Designing a minibinder for a PqqD family chaperone

The target is a lasso peptide biosynthesis PqqD family chaperone from Exiguobacterium.

Target sequence: MMETLKANRKFLRKEDILASEMDGELVMMSVTQGKYFSIGQSGVAIWGLLDQERTITELVHLLQERYEVDEETCRTEVTRFIELLVQKELVEVK

Starting binder sequence: SKELLEEFYERRDELLEEAKERIEEMPEEVDDEMIEVYYQESGFLGIARGFLVVALKKLGVEDKERALEVAEKQMKKYLEMQ

Here is the predicted structure of the unmutated complex.
């Protein structure tokens, strides 16, 4: 497991990412990378919360305030998606 | 700029066909969580084509009007970043 996923690390979406919502999904472009991405409906809420620096635990608790989901399931999905965002260089790791 | 958007509108059918051709060349592998597309051209119309590729792939290649709406919206945002 990457060190960047430790509980005290914070994540922030990068400013150079263009994003627009399409049928509950996001269509995005990284100007710096010259790449285009589409994020599925499950990731849209996470992406929205990353307009501020947040830890995985903070993301989980914020999502639980809005959605009926148990902490373990939510944490697993958030961690997996954050790993994808880090891998694709769409977020900064603080 | 207004001129760049007018060029996008003038060439929208050409851009759509080019995007469809690009999709036909792409691998069948699809990740429901994230689709990644590398664009081959720089410049305003190349970026517009890239957005059309991603939009058409998610919506379906026949959903041209919604794909154009997505691309237009993104191109306006791109111009604001310049």
């Amino acid at each position: 497991m990457m060190e960047t996923l430790k509980a005290n690390r914070k994540f922030l979406r990068k400013e150079d990412i263009l994003a627009s919502e399409m049928d509950g999904e996001l269509v995005m472009m990284s100007v710096t990378q010259g790449k285009y991405f589409s994020i599925g409906q499950s990731g849209v809420a996470i992406w929205g919360l990353l307009d501020q620096e947040r830890t995985i635990t903070e993301l989980v608790h914020l999502l639980q305030e809005r959605y009926e989901v148990d902490e373990e399931t939510c944490r697993t999905e958030v961690t997996r998606f954050i790993e994808l965002l880090v891998q694709k260089e769409l977020v900064e790791v603080k | 700029s207004k001129e760049l958007l007018e060029e996008f509108y003038e060439r929208r059918d050409e851009l759509l066909e080019e995007a469809k051709e690009r999709i036909e060349e792409m691998p069948e592998e699809v990740d429901d969580e994230m689709i990644e597309v590398y664009y081959q051209e720089s410049g305003f119309l190349g970026i517009a084509r890239g957005f059309l590729v991603v939009a058409l792939k998610k919506l379906g290649v026949e959903d041209k009007e919604r794909a154009l709406e997505v691309a237009e919206k993104q191109m306006k945002k791109y111009l604001e970043m310049q």

None of these binders was made or tested; all structures and outcomes are computed predictions.

Problem. The starting design, our first baseline, has no reliable placement on the target, so Lys58 in its second helix has no assignable partners. What happens to binding in the Lys58→Tyr variant?

Solution. It likely stays put. Exchanging a flexible positive side chain for an aromatic one leaves the placement uncertain, and the baseline stands.

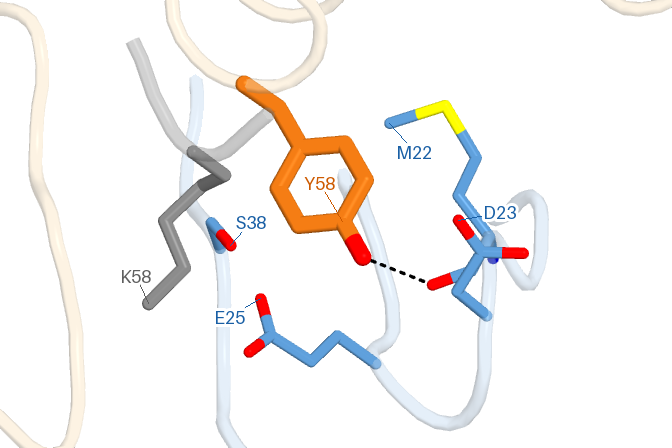
Lys58→Tyr, with the old side chain gray, the new one orange, and target residues Met22, Asp23, Glu25 and Ser38 blue. Dashes in these pictures mark polar contacts in a single prediction; only those that persist from model to model count as bonds in the text.

Problem. Tyr38, in the binder's strand, also lacks defined partners. Is binding to the target enhanced by the Tyr38→Asp variant?

Solution. Yes, it is predicted to be enhanced. The binder now takes a defined position, with its Asp38 against target Lys35. A small acidic group plausibly suits this positive neighbor better than a bulky ring, although no salt bridge appears between them. This variant becomes the baseline.

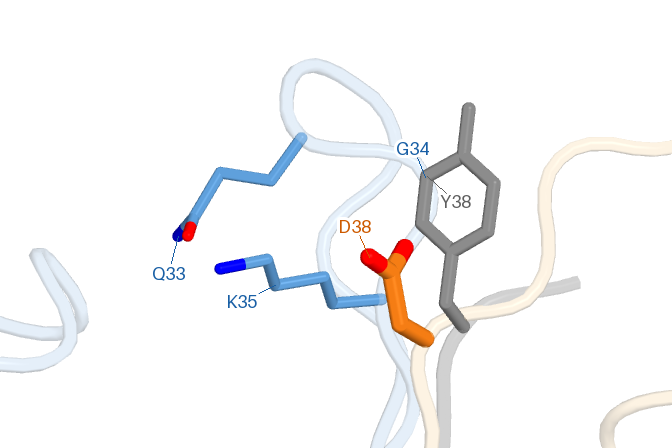
Tyr38→Asp beside target Gln33, Gly34 and Lys35.

Problem. Val70, in the binder's third helix, rests against target Met22 and Val27. Would Val70→Ala make the binder better?

Solution. Probably not; predicted binding looks unchanged. Alanine only grazes target Ser20 and Met22. Among other shifts, binder Ala55 reaches target Met22 and binder Tyr78 reaches target Val31, perhaps offsetting the lost packing. Valine stays.

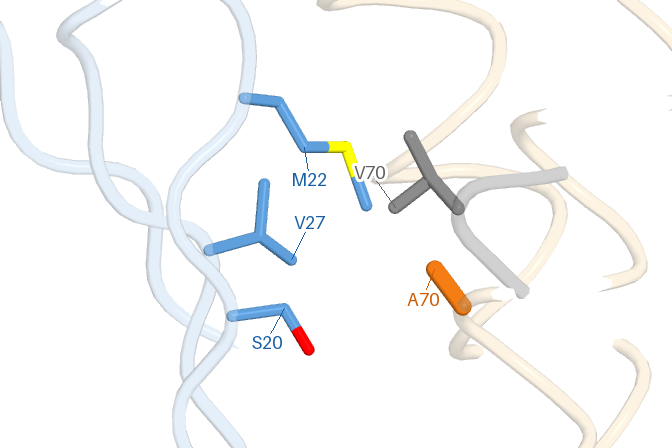
Val70→Ala with target Ser20, Met22 and Val27.

Problem. Met81, near the end of the same binder helix, lies against target Leu18. In which direction does Met81→Ala push binding?

Solution. Nowhere; it is expected to stay put. Alanine hardly reaches target Leu18, which suggests that this hydrophobic contact is dispensable. The baseline keeps methionine.

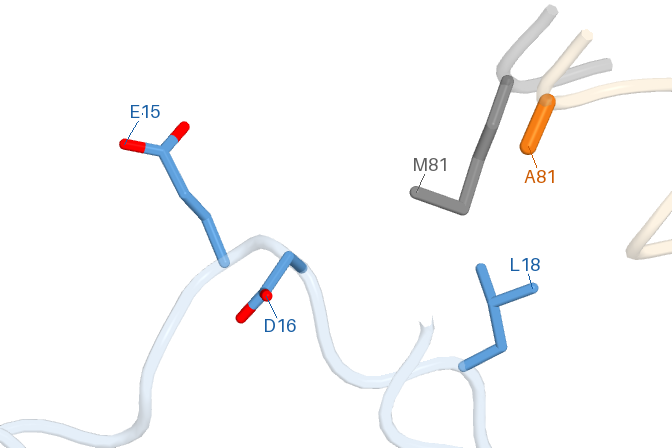
Met81→Ala near target Glu15, Asp16 and Leu18.

Problem. Gly46, in the binder's second helix, just brushes target Tyr36. State how the Gly46→Asn replacement alters the interaction between the binder and the target.

Solution. The predicted interaction is diminished, and the binder loses its reliable placement. There may be too little room for a side chain here, though the contacts do not establish the cause. Glycine stays.

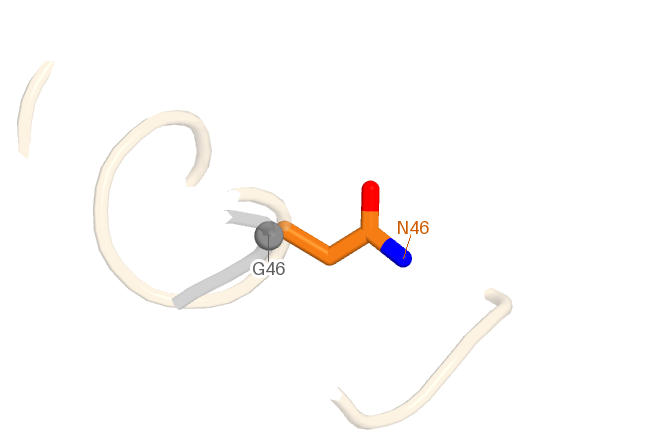
Gly46→Asn, with no target residue near enough to draw.

Problem. Binder Asp32, in a loop, lightly touches target Gly40, while Val54 in the binder's second helix sits against target Val27, Tyr36 and Ser38. Label the Asp32→Asn/Val54→Ile variant as gain, loss, or neutral with respect to binding.

Solution. Neutral, by prediction. Binder Ile54 keeps valine's partners and adds target Phe37, but binder Asn32 makes no lasting contact. Binder Glu33 and Met34 also lose their packing against target Phe81 and Leu84, respectively. These effects may cancel, and neither replacement is kept.

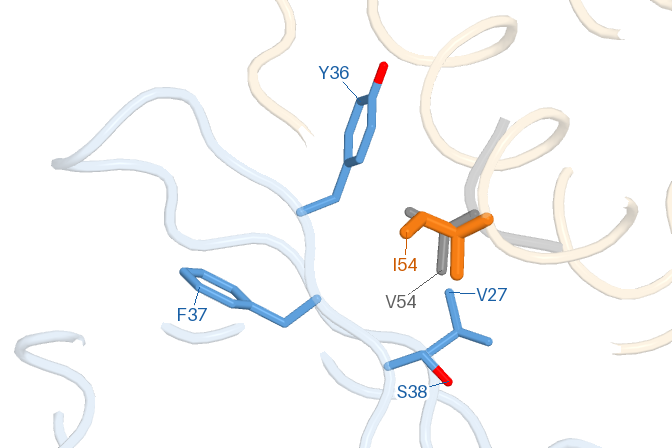
Val54→Ile among target Val27, Tyr36, Phe37 and Ser38.

Problem. Consider binder Gly46 again, at the fringe of target Tyr36. What happens to binding in the Gly46→Thr variant?

Solution. It likely goes down. The binder can no longer be placed with confidence. Threonine and asparagine differ in shape, so their shared result suggests that added bulk or polarity disturbs the binder's fold or its fit. The baseline stands.

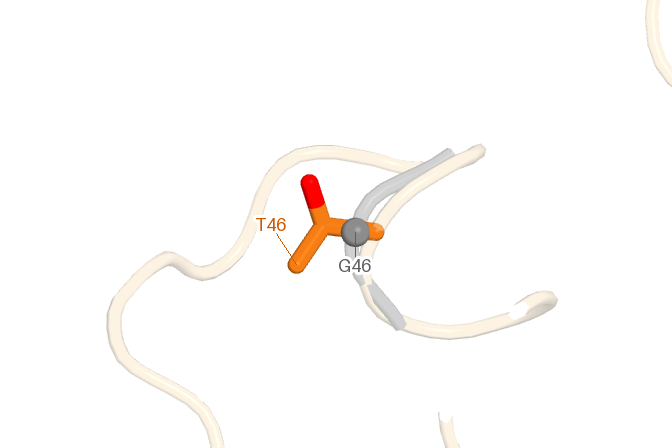
Gly46→Thr, with no target residue within drawing range.

Problem. In the binder's strand, Asp38 meets target Lys35. Its neighbor Tyr39 lies against target Tyr36 and shares a backbone hydrogen bond with target Gly34. Is binding enhanced by the Asp38→Asn/Tyr39→Trp variant?

Solution. No, modelled binding is essentially unaltered. Both new residues preserve those contacts. This suggests that binder position 38 does not strictly need a charge and that position 39 has room for a larger ring. Neither replacement is carried forward.

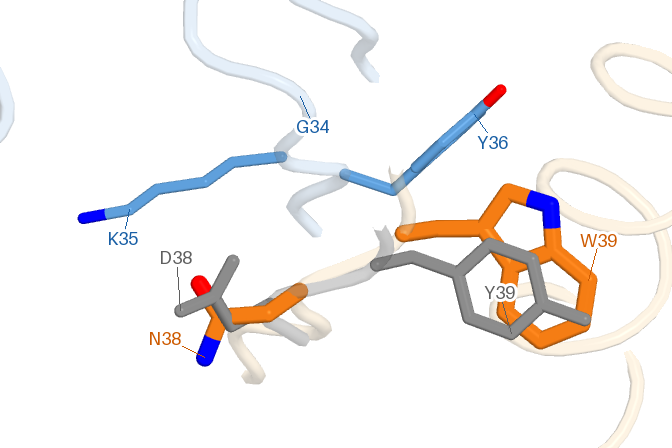
Asp38→Asn/Tyr39→Trp alongside target Gly34, Lys35 and Tyr36.

Problem. Glu36, in the binder's strand, forms salt bridges with target Lys35 and Lys88 and leans on target Phe37. Binder Gly46 skims target Tyr36. Would Glu36→Leu/Gly46→Met make the binder better?

Solution. Probably not; the prediction looks worse, with no dependable bound arrangement. Leucine cannot form salt bridges, and methionine adds bulk where smaller additions already fare poorly. Either could be responsible, and both are dropped.

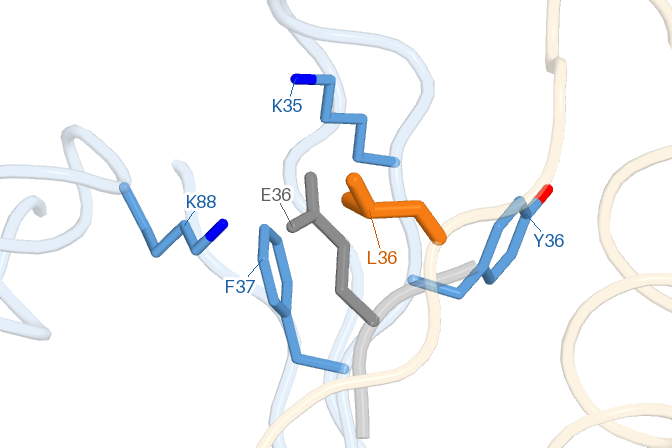
Glu36→Leu, overlaid on the baseline's pose, with target Lys35, Tyr36, Phe37 and Lys88.

Problem. Binder Tyr39 contacts target Tyr36 and pairs its backbone with target Gly34. In which direction does Tyr39→Leu push binding?

Solution. Nowhere, according to the prediction. Leucine still meets target Tyr36, although the backbone bond to target Gly34 disappears, as does a hydrogen bond from binder Ile47 to target Tyr36. Binder Phe51 gains contact with target Leu18. An aromatic ring seems optional at binder position 39, but the baseline keeps tyrosine.

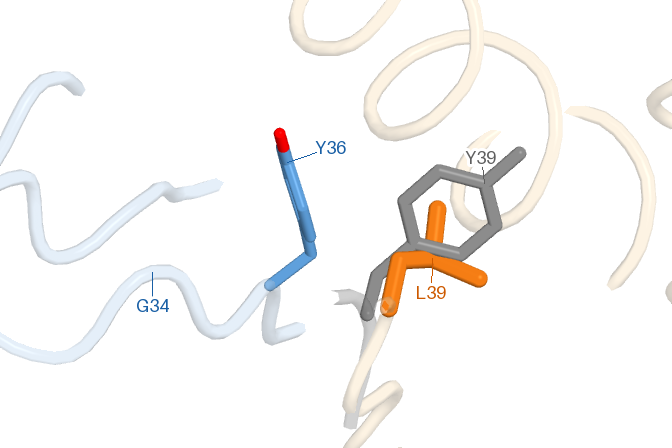
Tyr39→Leu next to target Gly34 and Tyr36.

Problem. Val37, in the binder's strand, shares a backbone hydrogen bond with target Tyr36. Gln74, in the binder's third helix, touches target Ala19 and Ser20 and hydrogen-bonds to the backbone of target Val27. State how Val37→Leu/Gln74→Arg alters the interaction.

Solution. The computed interaction is diminished, and the binder's position becomes uncertain. Leucine favors strands less than valine does, and arginine may be too long for glutamine's niche, but the two effects cannot be separated. Neither replacement is kept.

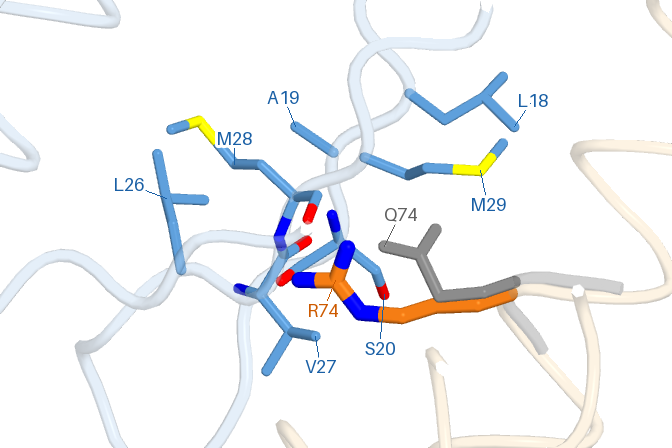
Gln74→Arg, overlaid on the baseline's pose, with target residues including Leu18, Ala19, Ser20 and Val27.

Problem. Lys77, in the binder's third helix, hydrogen-bonds to the backbone of target Ala19. Label the Lys77→Ala variant as gain, loss, or neutral with respect to binding.

Solution. Neutral, as modelled. Alanine loses the bond and only brushes target Leu18. The bond may be worth little because water can satisfy the same groups. Lysine stays.

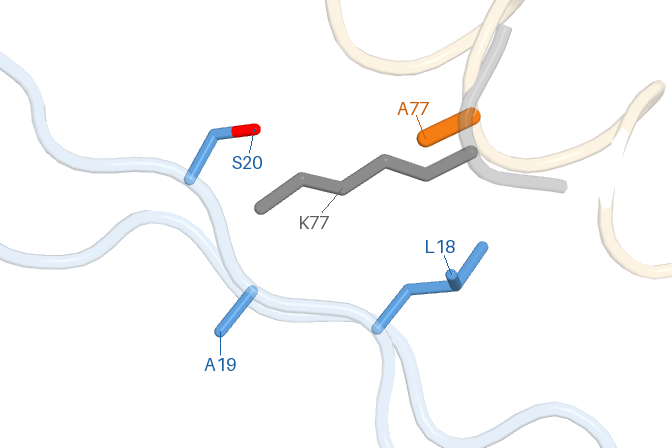
Lys77→Ala near target Leu18, Ala19 and Ser20.

Problem. Binder Lys58 lies against target Met22, Glu25 and Ser38, forming a salt bridge with the glutamate. Lys73, in the binder's third helix, touches target Ser20. What happens to binding in the Lys58→Arg/Lys73→Glu variant?

Solution. It likely goes up, by a large margin. Binder Arg58 retains lysine's contacts and adds hydrogen bonds to the backbone and side chain of target Ser38, while binder Glu73 still touches target Ser20. Arginine's broad guanidinium group can serve several acceptors at once, which offers a plausible explanation, but the charge reversal at binder position 73 may also contribute. Both replacements enter the baseline.

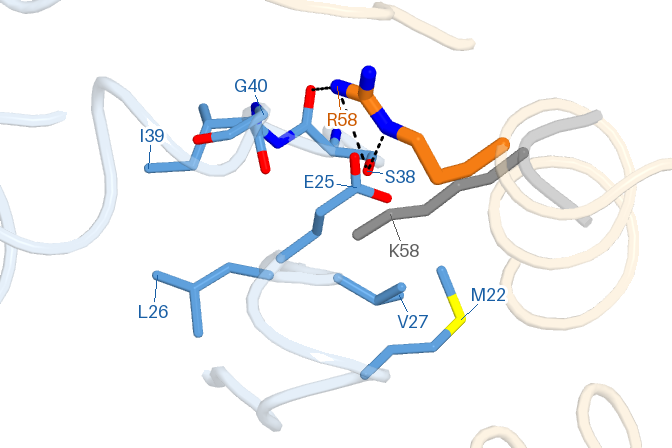
Lys58→Arg among target residues including Met22, Glu25 and Ser38.

Problem. In this baseline, binder Asp32 shares a backbone hydrogen bond with target Gly40, and binder Glu36 still bridges target Lys35 and Lys88. Is binding enhanced by the Asp32→Pro/Glu36→Leu variant?

Solution. No, it is predicted to be diminished. Neither new residue holds a steady contact, and binder Glu33 and Met34 lose packing against the target's Phe37, Phe81 and Leu84 patch. Proline restricts the backbone and lacks an amide hydrogen, while leucine removes the charge, so either could loosen this stretch. Both are dropped.

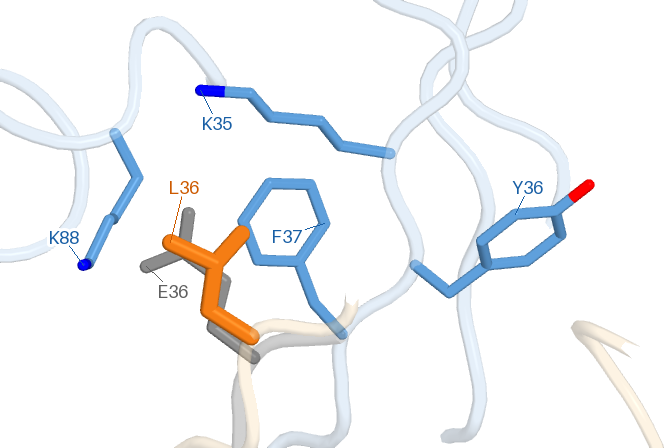
Glu36→Leu with target Lys35, Tyr36, Phe37 and Lys88.

Problem. Ile47, in the binder's second helix, rests on target Met29. Would Ile47→Met make the binder better?

Solution. Probably, yes, and the predicted gain is large. The new methionine itself only grazes target Met29 and Tyr36, but its surroundings rearrange. Binder Phe51 shifts from target Met29 to Val27, and binder Tyr78 settles against target Met29, while a few other contacts lapse. The flexible, unbranched side chain may help indirectly by letting these rings fit better. This variant becomes the baseline.

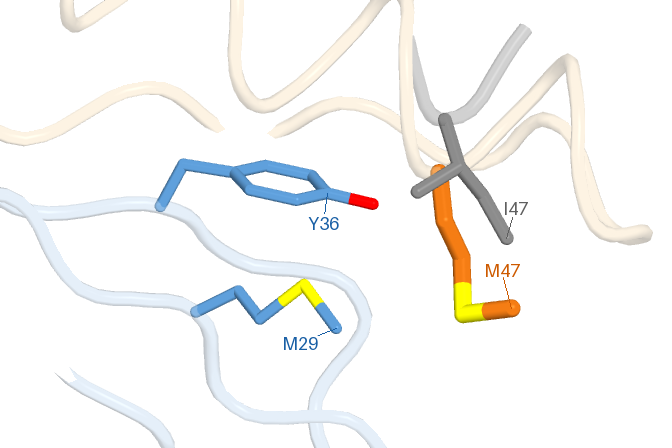
Ile47→Met beside target Met29 and Tyr36.

Problem. Binder Glu36 retains its salt bridges with target Lys35 and Lys88 and its packing against target Phe37 and Lys88. In which direction does Glu36→Gln push binding?

Solution. Downward, by prediction. Glutamine preserves the packing and hydrogen-bonds to target Lys88, but the salt bridges vanish. Because the two side chains are so similar in shape, the negative charge is probably what matters, a reading consistent with both variants containing Glu36→Leu. Glutamate stays.

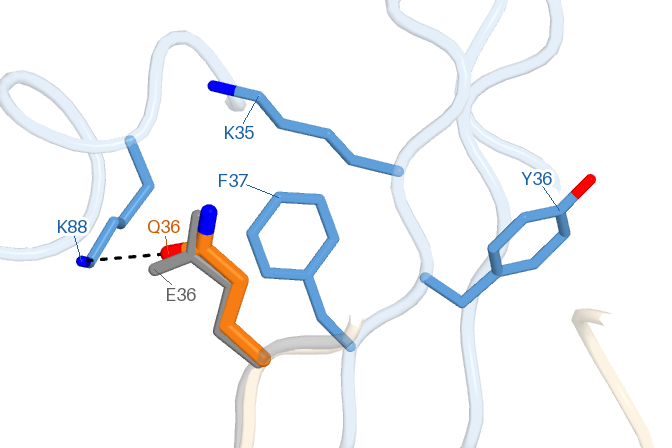
Glu36→Gln with target Lys35, Tyr36, Phe37 and Lys88.

The best design overall carries Tyr38→Asp/Ile47→Met/Lys58→Arg/Lys73→Glu. It is predicted to bind far better than the start, with a confidently modelled interface.

Final binder sequence: SKELLEEFYERRDELLEEAKERIEEMPEEVDDEMIEVDYQESGFLGMARGFLVVALKRLGVEDKERALEVAEEQMKKYLEMQ

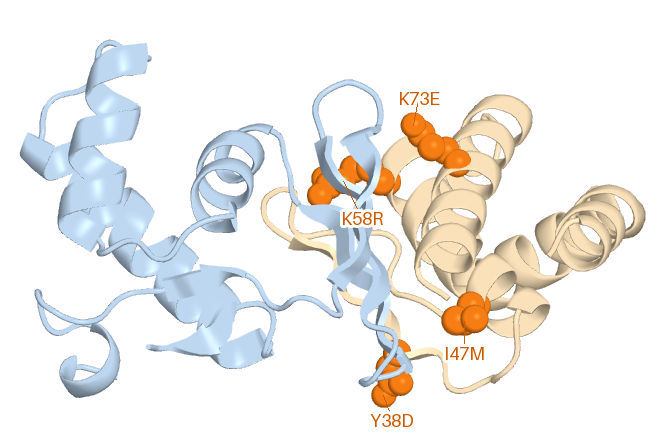
The final complex, with the target pale blue, the binder pale orange, and side chains that differ from the start as orange spheres.

The predictions favor a binder that extends the target's sheet, with binder residues 32 to 39 making backbone hydrogen bonds along target Gly34 to Gly40. Within that stretch, the clearest preference is for a negative charge at binder position 36, between target Lys35 and Lys88. A small polar residue suits binder position 38, and binder Glu33 adds a salt bridge to target Arg80.

The binder's helices cover the adjoining hydrophobic surface. Its Phe51, Val54 and Tyr78 together meet target Leu18, Val27, Met29, Tyr36 and Phe37, with flexible methionine preferred over isoleucine at binder position 47. Binder Arg58, favored together with Glu73, links target Glu25 and Ser38. Binder positions 70, 77 and 81 each tolerate alanine, and position 39 accepts tryptophan or leucine, at least in the baseline where they are tried.

The predictions argue against neutralizing binder Glu36, against enlarging binder Gly46 to asparagine or threonine, and against the pairs Glu36→Leu/Gly46→Met, Val37→Leu/Gln74→Arg and Asp32→Pro/Glu36→Leu.